# Fitting a minibinder to guanylate kinase

An aspartate sits on a loop of guanylate kinase from Chlamydia muridarum, facing the helix of a 70-residue minibinder. Around it lie a glutamate, some lysines and a patch of aromatic and aliphatic side chains. Nothing here is measured: every structure and every effect on binding comes from a predictive model.

Target sequence: MSVKVASPFSPDGVQCLPKLFTISAPAGAGKTTLVHMLQEEFPSAFEKTVSSTTRSPRPGEVHGVDYVFMSEDEFKDVLDKDGFLEWVFLFGTYYGTSKEGISRILQKGKHCIAVIDVQGALTLKKQMQTVAIFIQAPSQEELERRLNTRDSEKDLQKKERLEHSNVEIAAASQFDYVVVNDDLTTAYQVLRSIFIAEEHRMSHG

Starting binder: MQVAILDLVGENLRPYARLEIEGDIIRAYVKEVTEKEYIFLHKFEGEDLMDVIHEVKSTFNARRIDAREE

Predicted structure:
């Protein structure tokens, strides 16, 4: 039995089940800013996943905010249950993207935001109910312009980078929604509308 | 500063990333090895290691990342 999400947009007496929203975007598409804007507007309705790690917190780091800090035994228990989407072992430390963390957020009665790559989003979509959102710039020219506000790079390097972005953009057809970020305010209104609409979506599964 | 290599695994995928961890800041410098030279492609920066890894995977459409210490 699922815990209901408290939302300012739900009708009186209507309960909304928590949902997993995956957000994927190429470099330069502005996903970090858009996700931050959503969290600032609806801080009680959403929680973004954070990575799990077996290292100790550094001064100033907060459990559940910077990382989910866990013991190696805890990490391995989750790993044995296929509870990570992806993990690495570096410098004597495990780091992981937790499927368990998604479930924990949903069990709190909050919508879960997972910012992940395209393949991870598609994998999750096969394993559970998701709302998969892809964020892109409106054109190859605009994506190139945003990337060029950084340090200068050779034309060949820019072309190869744009080709990889085109492959990811073409894969977006497998997502539930596309948000084109040509104007930040407009793109945010679209993203915001998707979340609101999904809160009113009738369950069919 | 800790340094690792991310090998990007995918179809016809040649780039790798040099991962640098300095305090709270994580940087990934993606380069491609050709027969003649290393070509810089992109820099990523963040405070969450897996978020940086997911951005690298997304940008280069890598199926998997193999991480190893340098």
């Amino acid at each position: 039995m699922s815990v209901k999400v408290a939302s300012p947009f739900s009708p009186d007496g209507v309960q909304c089940l928590p949902k997993l929203f995956t957000i994927s975007a190429p470099a330069g598409a502005g996903k970090t800013t858009l996700v931050h804007m959503l969290q600032e507007e609806f801080p009680s309705a959403f929680e973004k996943t954070v990575s799990s790690t077996t290292r100790s917190p550094r001064p100033g780091e907060v459990h559940g905010v910077d990382y989910v800090f866990m013991s190696e035994d805890e990490f391995k228990d989750v790993l044995d249950k296929d509870g990570f989407l992806e993990w690495v072992f570096l410098f004597g430390t495990y780091y992981g993207t937790s499927k368990e963390g998604i479930s924990r957020i949903l069990q709190k009665g909050k919508h879960c935001i997972a910012v992940i790559d395209v393949q991870g989003a598609l994998t999750l979509k096969k394993q559970m109910q998701t709302v998969a959102i892809f964020i892109q710039a409106p054109s190859q020219e605009e994506l190139e312009r945003r990337l060029n506000t950084r340090d200068s790079e050779k034309d060949l390097q820019k072309k190869e980078r744009l080709e990889h972005s085109n492959v990811e953009i073409a894969a977006a057809s497998q997502f539930d929604y596309v948000v084109v970020n040509d104007d930040l305010t407009t793109a945010y209104q679209v993203l915001r509308s998707i979340f609101i609409a999904e809160e009113h979506r009738m369950s069919h599964g | 500063m800790q340094v690792a290599i991310l090998d990007l695994v995918g179809e016809n995928l040649r780039p790798y990333a040099r991962l640098e961890i300095e305090g709270d800041i994580i940087r990934a410098y993606v380069k491609e090895v050709t027969e003649k030279e290393y070509i810089f492609l992109h820099k990523f920066e963040g405070e969450d290691l897996m978020d940086v890894i997911h951005e690298v995977k997304s940008t280069f459409n890598a199926r998997r990342i193999d991480a190893r210490e340098e």

That aspartate is the target's D117. The binder's H54 hydrogen-bonds to it, and the binder's K57 forms salt bridges with it and the target's E86. Nearby, the binder's strands lie against the target's V88, L90 and F91. Each candidate changes the binder and is compared with the parent, the best design so far.

## The loop before the helix and the neighboring strands

The first candidate, D48L, is predicted to weaken binding sharply. The binder's D48, just before the helix, hydrogen-bonds to the side chain and backbone of the target's S51 and rests against its Y67. Leucine cannot make those bonds and only grazes the target's D66 and Y67. Farther off, the binder's H54 loses its hydrogen bonds to the target's T97 and D117, suggesting that the helix sits differently.

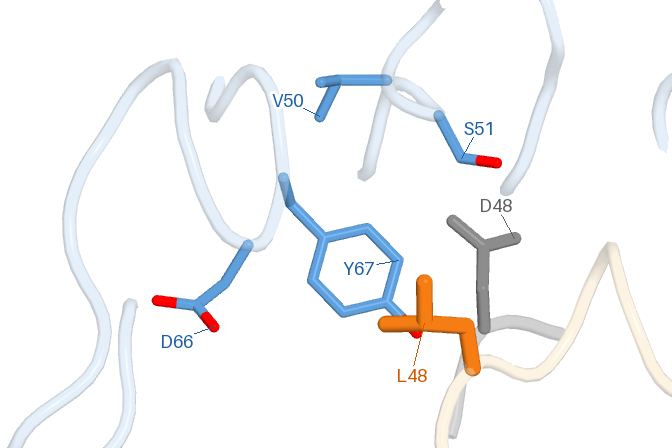
D48L beside the target's S51, D66 and Y67, with the old side chain in gray, the new one in orange and target residues in blue. Only one of the repeated predictions is pictured each time, with dashes for its possible hydrogen bonds; the description keeps to bonds found in a majority of the models.

With L19Q, the design is far less likely to bind, by the model, which cannot place it confidently. The binder's L19, on strand 2, makes only marginal contact with the target's L90, so the contacts explain little. A polar glutamine may disturb the binder's own hydrophobic packing.

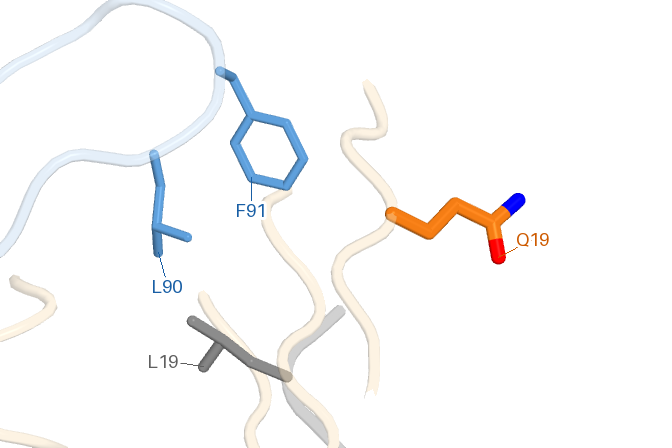
L19Q near the target's L90 and F91, with the variant laid onto the parent's pose.

Together, Q2L and D48P are predicted to strengthen binding greatly, and this candidate becomes the parent. Leucine on strand 1 keeps glutamine's contact with the target's F91, offering the ring a fully nonpolar partner. Proline gives up the bonds to the target's S51 and just brushes its Y67, while the binder's L41 and H42 settle against the target's A27.

Both proline and leucine at position 48 lose the S51 bonds, so these bonds appear dispensable in the right setting. Proline may stiffen the approach to the helix, but neither substitution is tested alone.

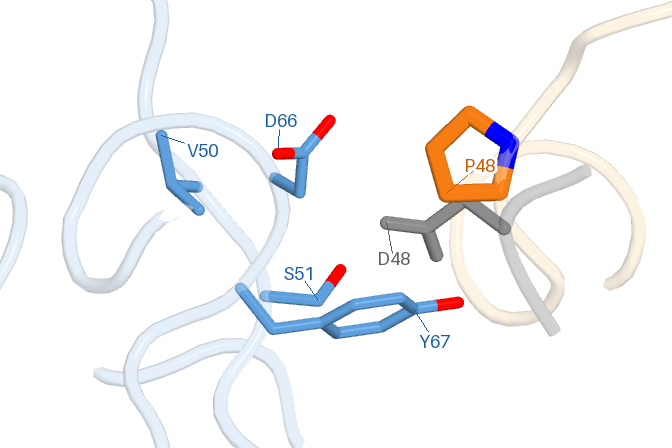
D48P beside the target's S51, D66 and Y67.

Pairing L2K with E32D makes binding much less likely in the model, and no reliable pose emerges. Lysine puts a charge where the binder's L2 meets the target's F91. Aspartate shortens the binder's E32, which in the parent reaches from strand 3 to hydrogen-bond with the target's H164. Either could be responsible.

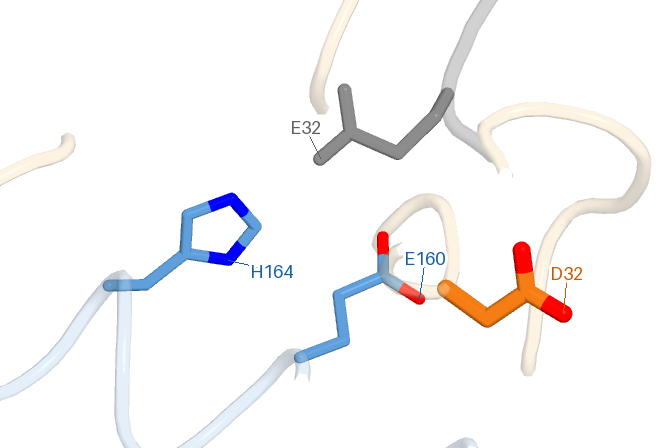
E32D near the target's E160 and H164, with the variant laid onto the parent's pose.

A67T and R68W, both on strand 5, leave predicted binding about level, and the parent stays. Threonine lies against the target's V88 and L90 as alanine does. Tryptophan, like arginine, scarcely reaches the target's L90, so its large ring finds little to cover.

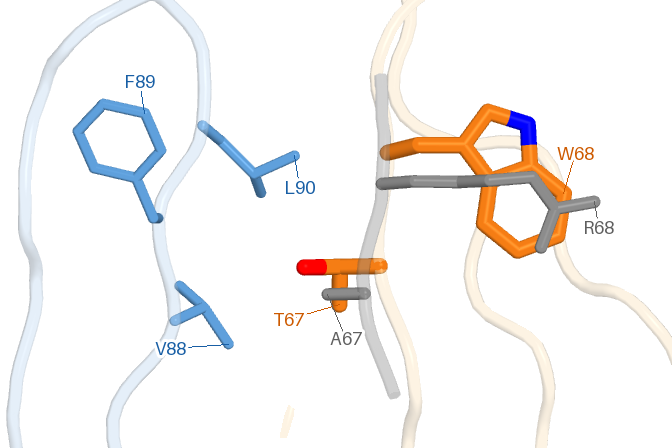
A67T and R68W alongside the target's V88, F89 and L90.

## The helix and the strands around it

M50E is predicted to weaken binding severely. The binder's M50, early in the helix, nestles among the target's S51, E86, Y95 and G96. Glutamate keeps the Y95 contact and hydrogen-bonds to the target's Y67, but leaves the other neighbors behind, and the binder's D51 loses its salt bridge to the target's K31. A flexible, nonpolar chain probably suits this niche better than a negative charge so near E86.

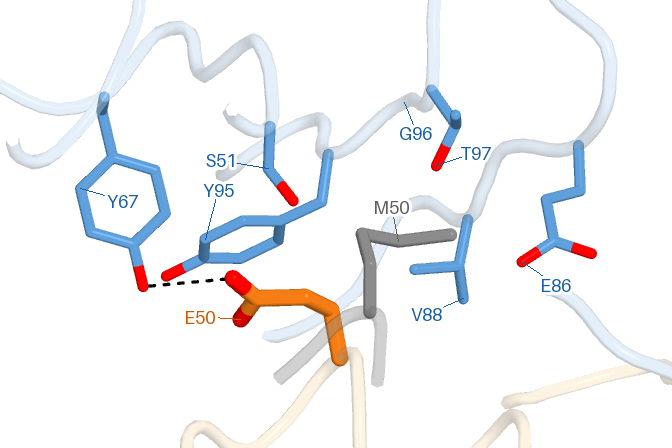
M50E among the target's S51, Y67, E86, Y95 and G96.

P15V makes the design more likely to bind, by the model, and joins Q2L and D48P in the new parent. On strand 2, proline has no steady contact with the target, and valine only skims the target's L162. The gains lie elsewhere: the binder's E32 forms a salt bridge with the target's R161, its R64 forms one with the target's E86, and its F60 meets the target's L162. Valine favors strands and restores a backbone NH, so it may work by adjusting the binder's shape.

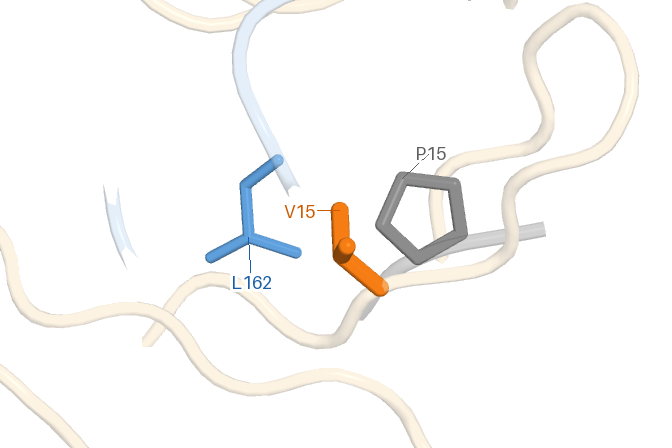
P15V near the target's L162.

Combining L41W and H54L brings a large drop in predicted binding. The binder's H54 fits among the target's E86, V115, I116 and D117, hydrogen-bonding to T97 and to both the side chain and backbone of D117. Leucine still touches E86 and D117 but makes none of these bonds. On strand 4, tryptophan loses L41's contact with the target's A27 and merely grazes its S152. Both losses could contribute.

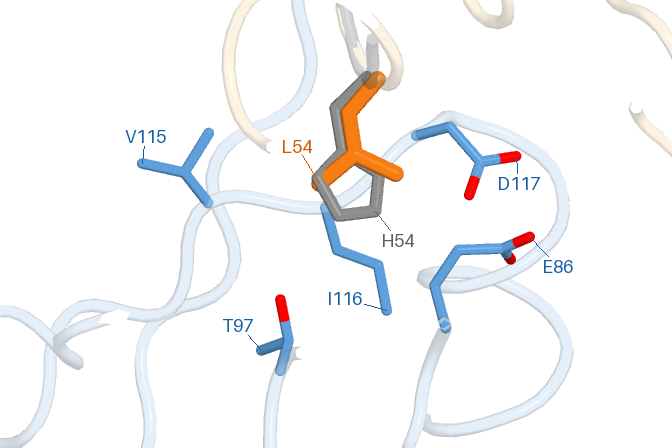
H54L among the target's E86, T97, V115, I116 and D117.

The model sees little difference with I39L, which is not kept. Isoleucine on strand 4 leans on the target's K158, while leucine only brushes the target's K159. That particular contact seems to matter little.

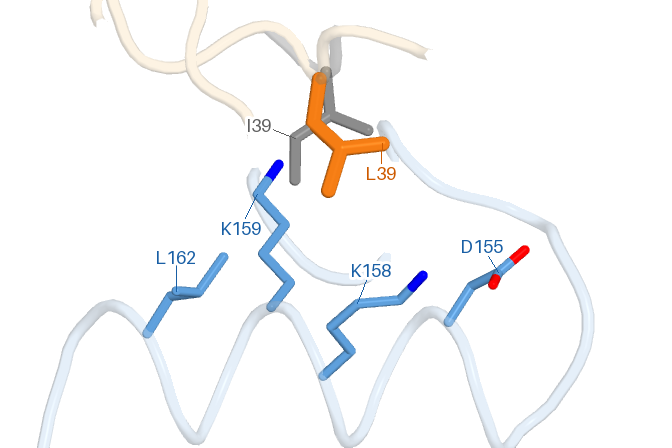
I39L near the target's K158, K159 and L162.

A candidate carrying E11P and A62M is predicted to bind more weakly. Both positions are in binder loops. Proline loses the glutamate's faint contact with the target's H164 and V167, and methionine, like alanine, hardly touches the target's D117. Such thin contacts do not explain the decline, though a change in loop shape might.

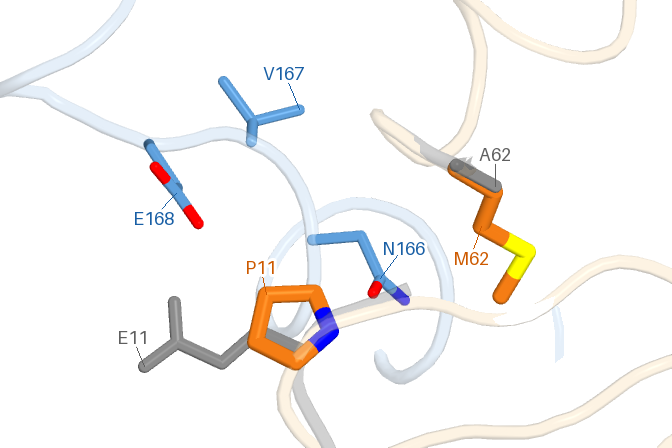
A62M and E11P, with the target's N166, V167 and E168.

H54L returns with R64N, and the pair is predicted to weaken binding. Leucine again lacks the hydrogen bonds to the target's T97 and D117. The binder's R64, on strand 5, pairs with the target's E86, hydrogen-bonds to its W87 backbone and lies against its V88. The shorter, neutral asparagine holds none of these contacts. With polar contacts gone at both positions, the blame cannot be divided.

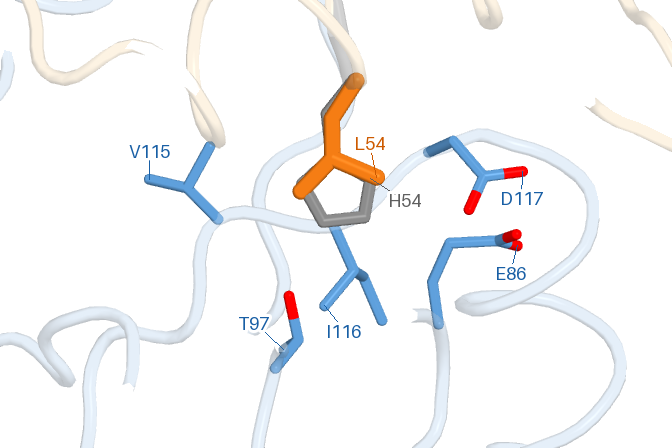
H54L facing the target's E86, T97, I116 and D117.

## The flanks of the interface

With F40D and E69Y, binding becomes far less likely in the model, and the pose is too uncertain to read. In the parent, the binder's E69 rests on the target's F91 and hydrogen-bonds to its backbone, an arrangement tyrosine may not reproduce. The binder's F40 only just reaches the target's K159, but exchanging an aromatic strand residue for aspartate could unsettle the fold. Both explanations are guesses.

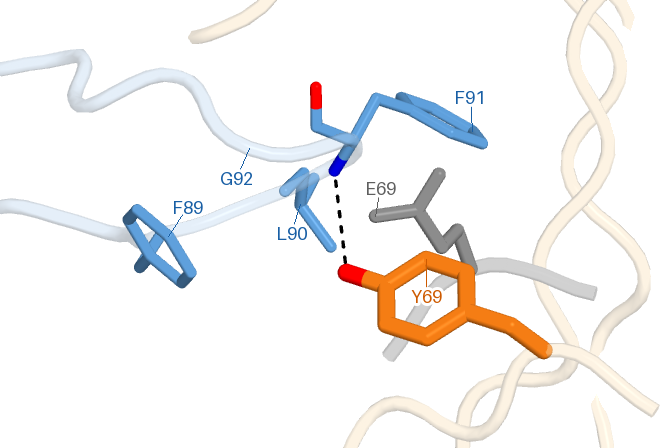
E69Y beside the target's L90, F91 and G92.

E35Y with S58R leaves predicted binding essentially unchanged, and neither is carried forward. The binder's S58 touches the target's A25. Arginine reaches much farther from the helix, hydrogen-bonding to the backbones of the target's S24 and I135 and forming a salt bridge with its E168. The loop tyrosine, like the glutamate it replaces, makes only glancing contact. Meanwhile, the binder's H54 loses its packing and backbone bond with the target's D117, which may offset the gains.

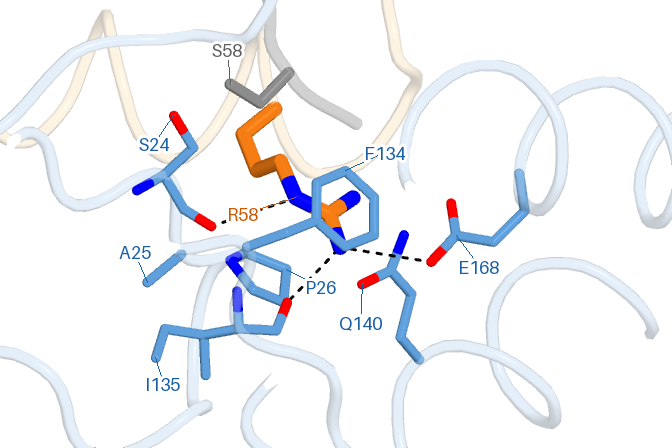
S58R among the target's S24, A25, P26, F134, I135 and E168.

L13Q plus E55N is about as likely to bind as the parent, by the model, so the parent stands. Glutamine on strand 2 loosens leucine's contact with the target's L162 and H164. Asparagine on the helix gives up a salt bridge to the target's K31 and a backbone hydrogen bond with its A27. The binder's E47 and D51 also pair with K31 in the parent, which may make E55 easier to spare.

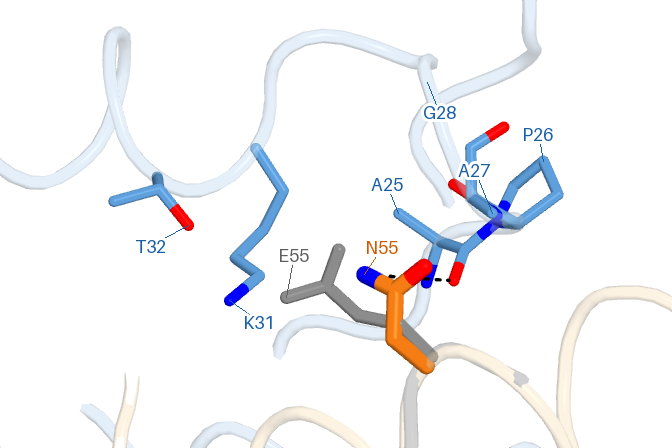
E55N near the target's P26, A27 and K31.

## Along the helix and strand 5

Predicted binding falls with K57N and F60I. The binder's K57 offers a positive charge to both E86 and D117 of the target. Asparagine manages a hydrogen bond to D117, but both salt bridges disappear. Isoleucine keeps the contact that phenylalanine makes with the target's L162. The lost charge is the likelier cause, though it is not tested separately.

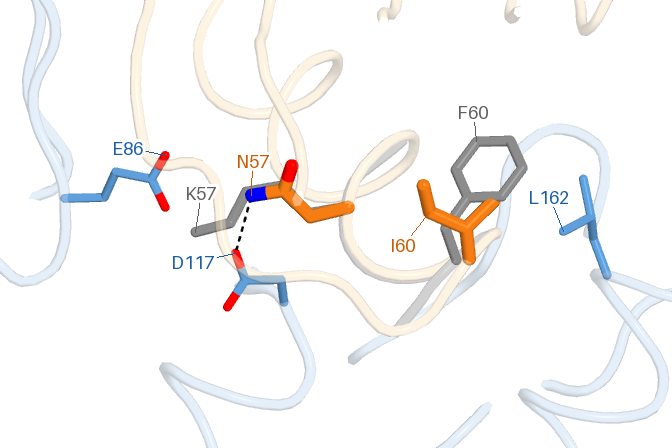
K57N and F60I, with the target's E86, D117 and L162.

L49I has no clear effect on predicted binding and is set aside. At the start of the helix, either side chain lies against the target's Y95, and the ring seems to accept both nonpolar shapes.

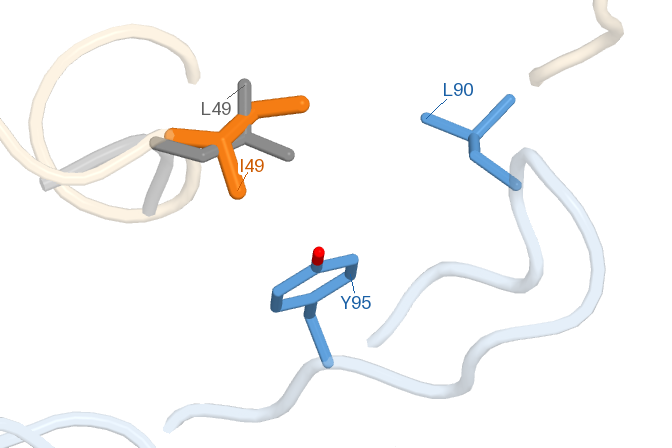
L49I beside the target's L90 and Y95.

On its own, H54D is predicted to weaken binding. Aspartate retains a hydrogen bond to the backbone of the target's D117, but loses histidine's bonds to the T97 and D117 side chains. It also brings a negative charge close to the target's E86 and D117. Together with the H54L candidates, this suggests that the position wants a side chain able to donate hydrogen bonds as well as fill space.

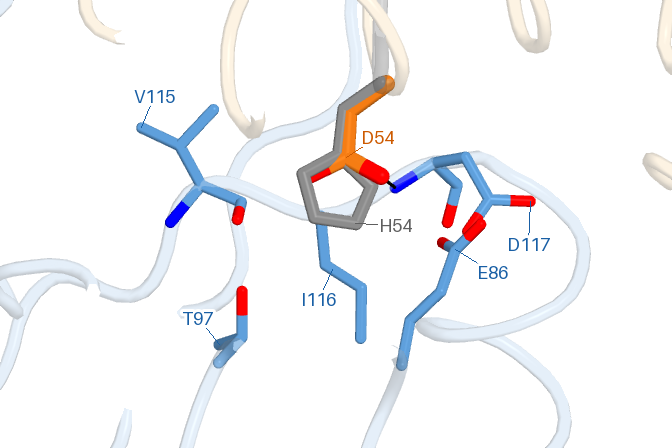
H54D among the target's E86, T97, I116 and D117.

R68E neither strengthens nor weakens predicted binding appreciably, and the parent is retained. Arginine and glutamate both barely reach the target's L90. As with tryptophan here, the side chain has little to engage, which probably explains why even a charge reversal is tolerated.

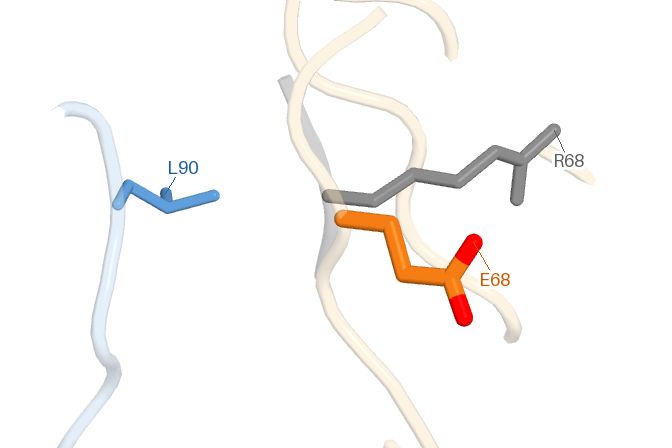
R68E near the target's L90.

## The whole interface

The best design carries Q2L, P15V and D48P. By the model, it is far more likely to bind than the starting design, and its predicted interface is confident.

Final binder: MLVAILDLVGENLRVYARLEIEGDIIRAYVKEVTEKEYIFLHKFEGEPLMDVIHEVKSTFNARRIDAREE

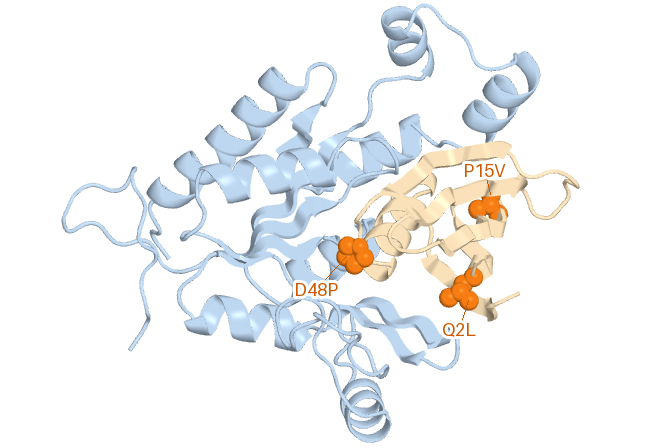
The final complex, with the target in pale blue, the binder in pale orange and the side chains that differ from the start as orange spheres.

The predictions favor a helix that answers the target's acidic E86 and D117. Histidine at binder position 54 supplies packing and hydrogen bonds, and methionine at 50 fills the niche by the target's Y95 and G96. Acidic replacements do poorly at both. Positive side chains at binder positions 57 and 64 also look worth keeping, although that evidence comes from paired substitutions.

Around this center, the target's V88, L90, F91 and Y95 meet nonpolar side chains at binder positions 2, 49 and 67, with room for isoleucine at 49 and threonine at 67. The binder's E69 adds a bond to the F91 backbone, and other acidic binder residues meet the target's K31, K48 and R161. The model also favors valine over proline at binder position 15, leucine over glutamine at 19, and proline at 48 when paired with leucine at 2, perhaps because positions 15, 19 and 48 shape the binder itself. Positions 39 and 68 look more forgiving. Above all, the predictions favor keeping negative charge away from the target's acidic pair and preserving the histidine's hydrogen bonds there.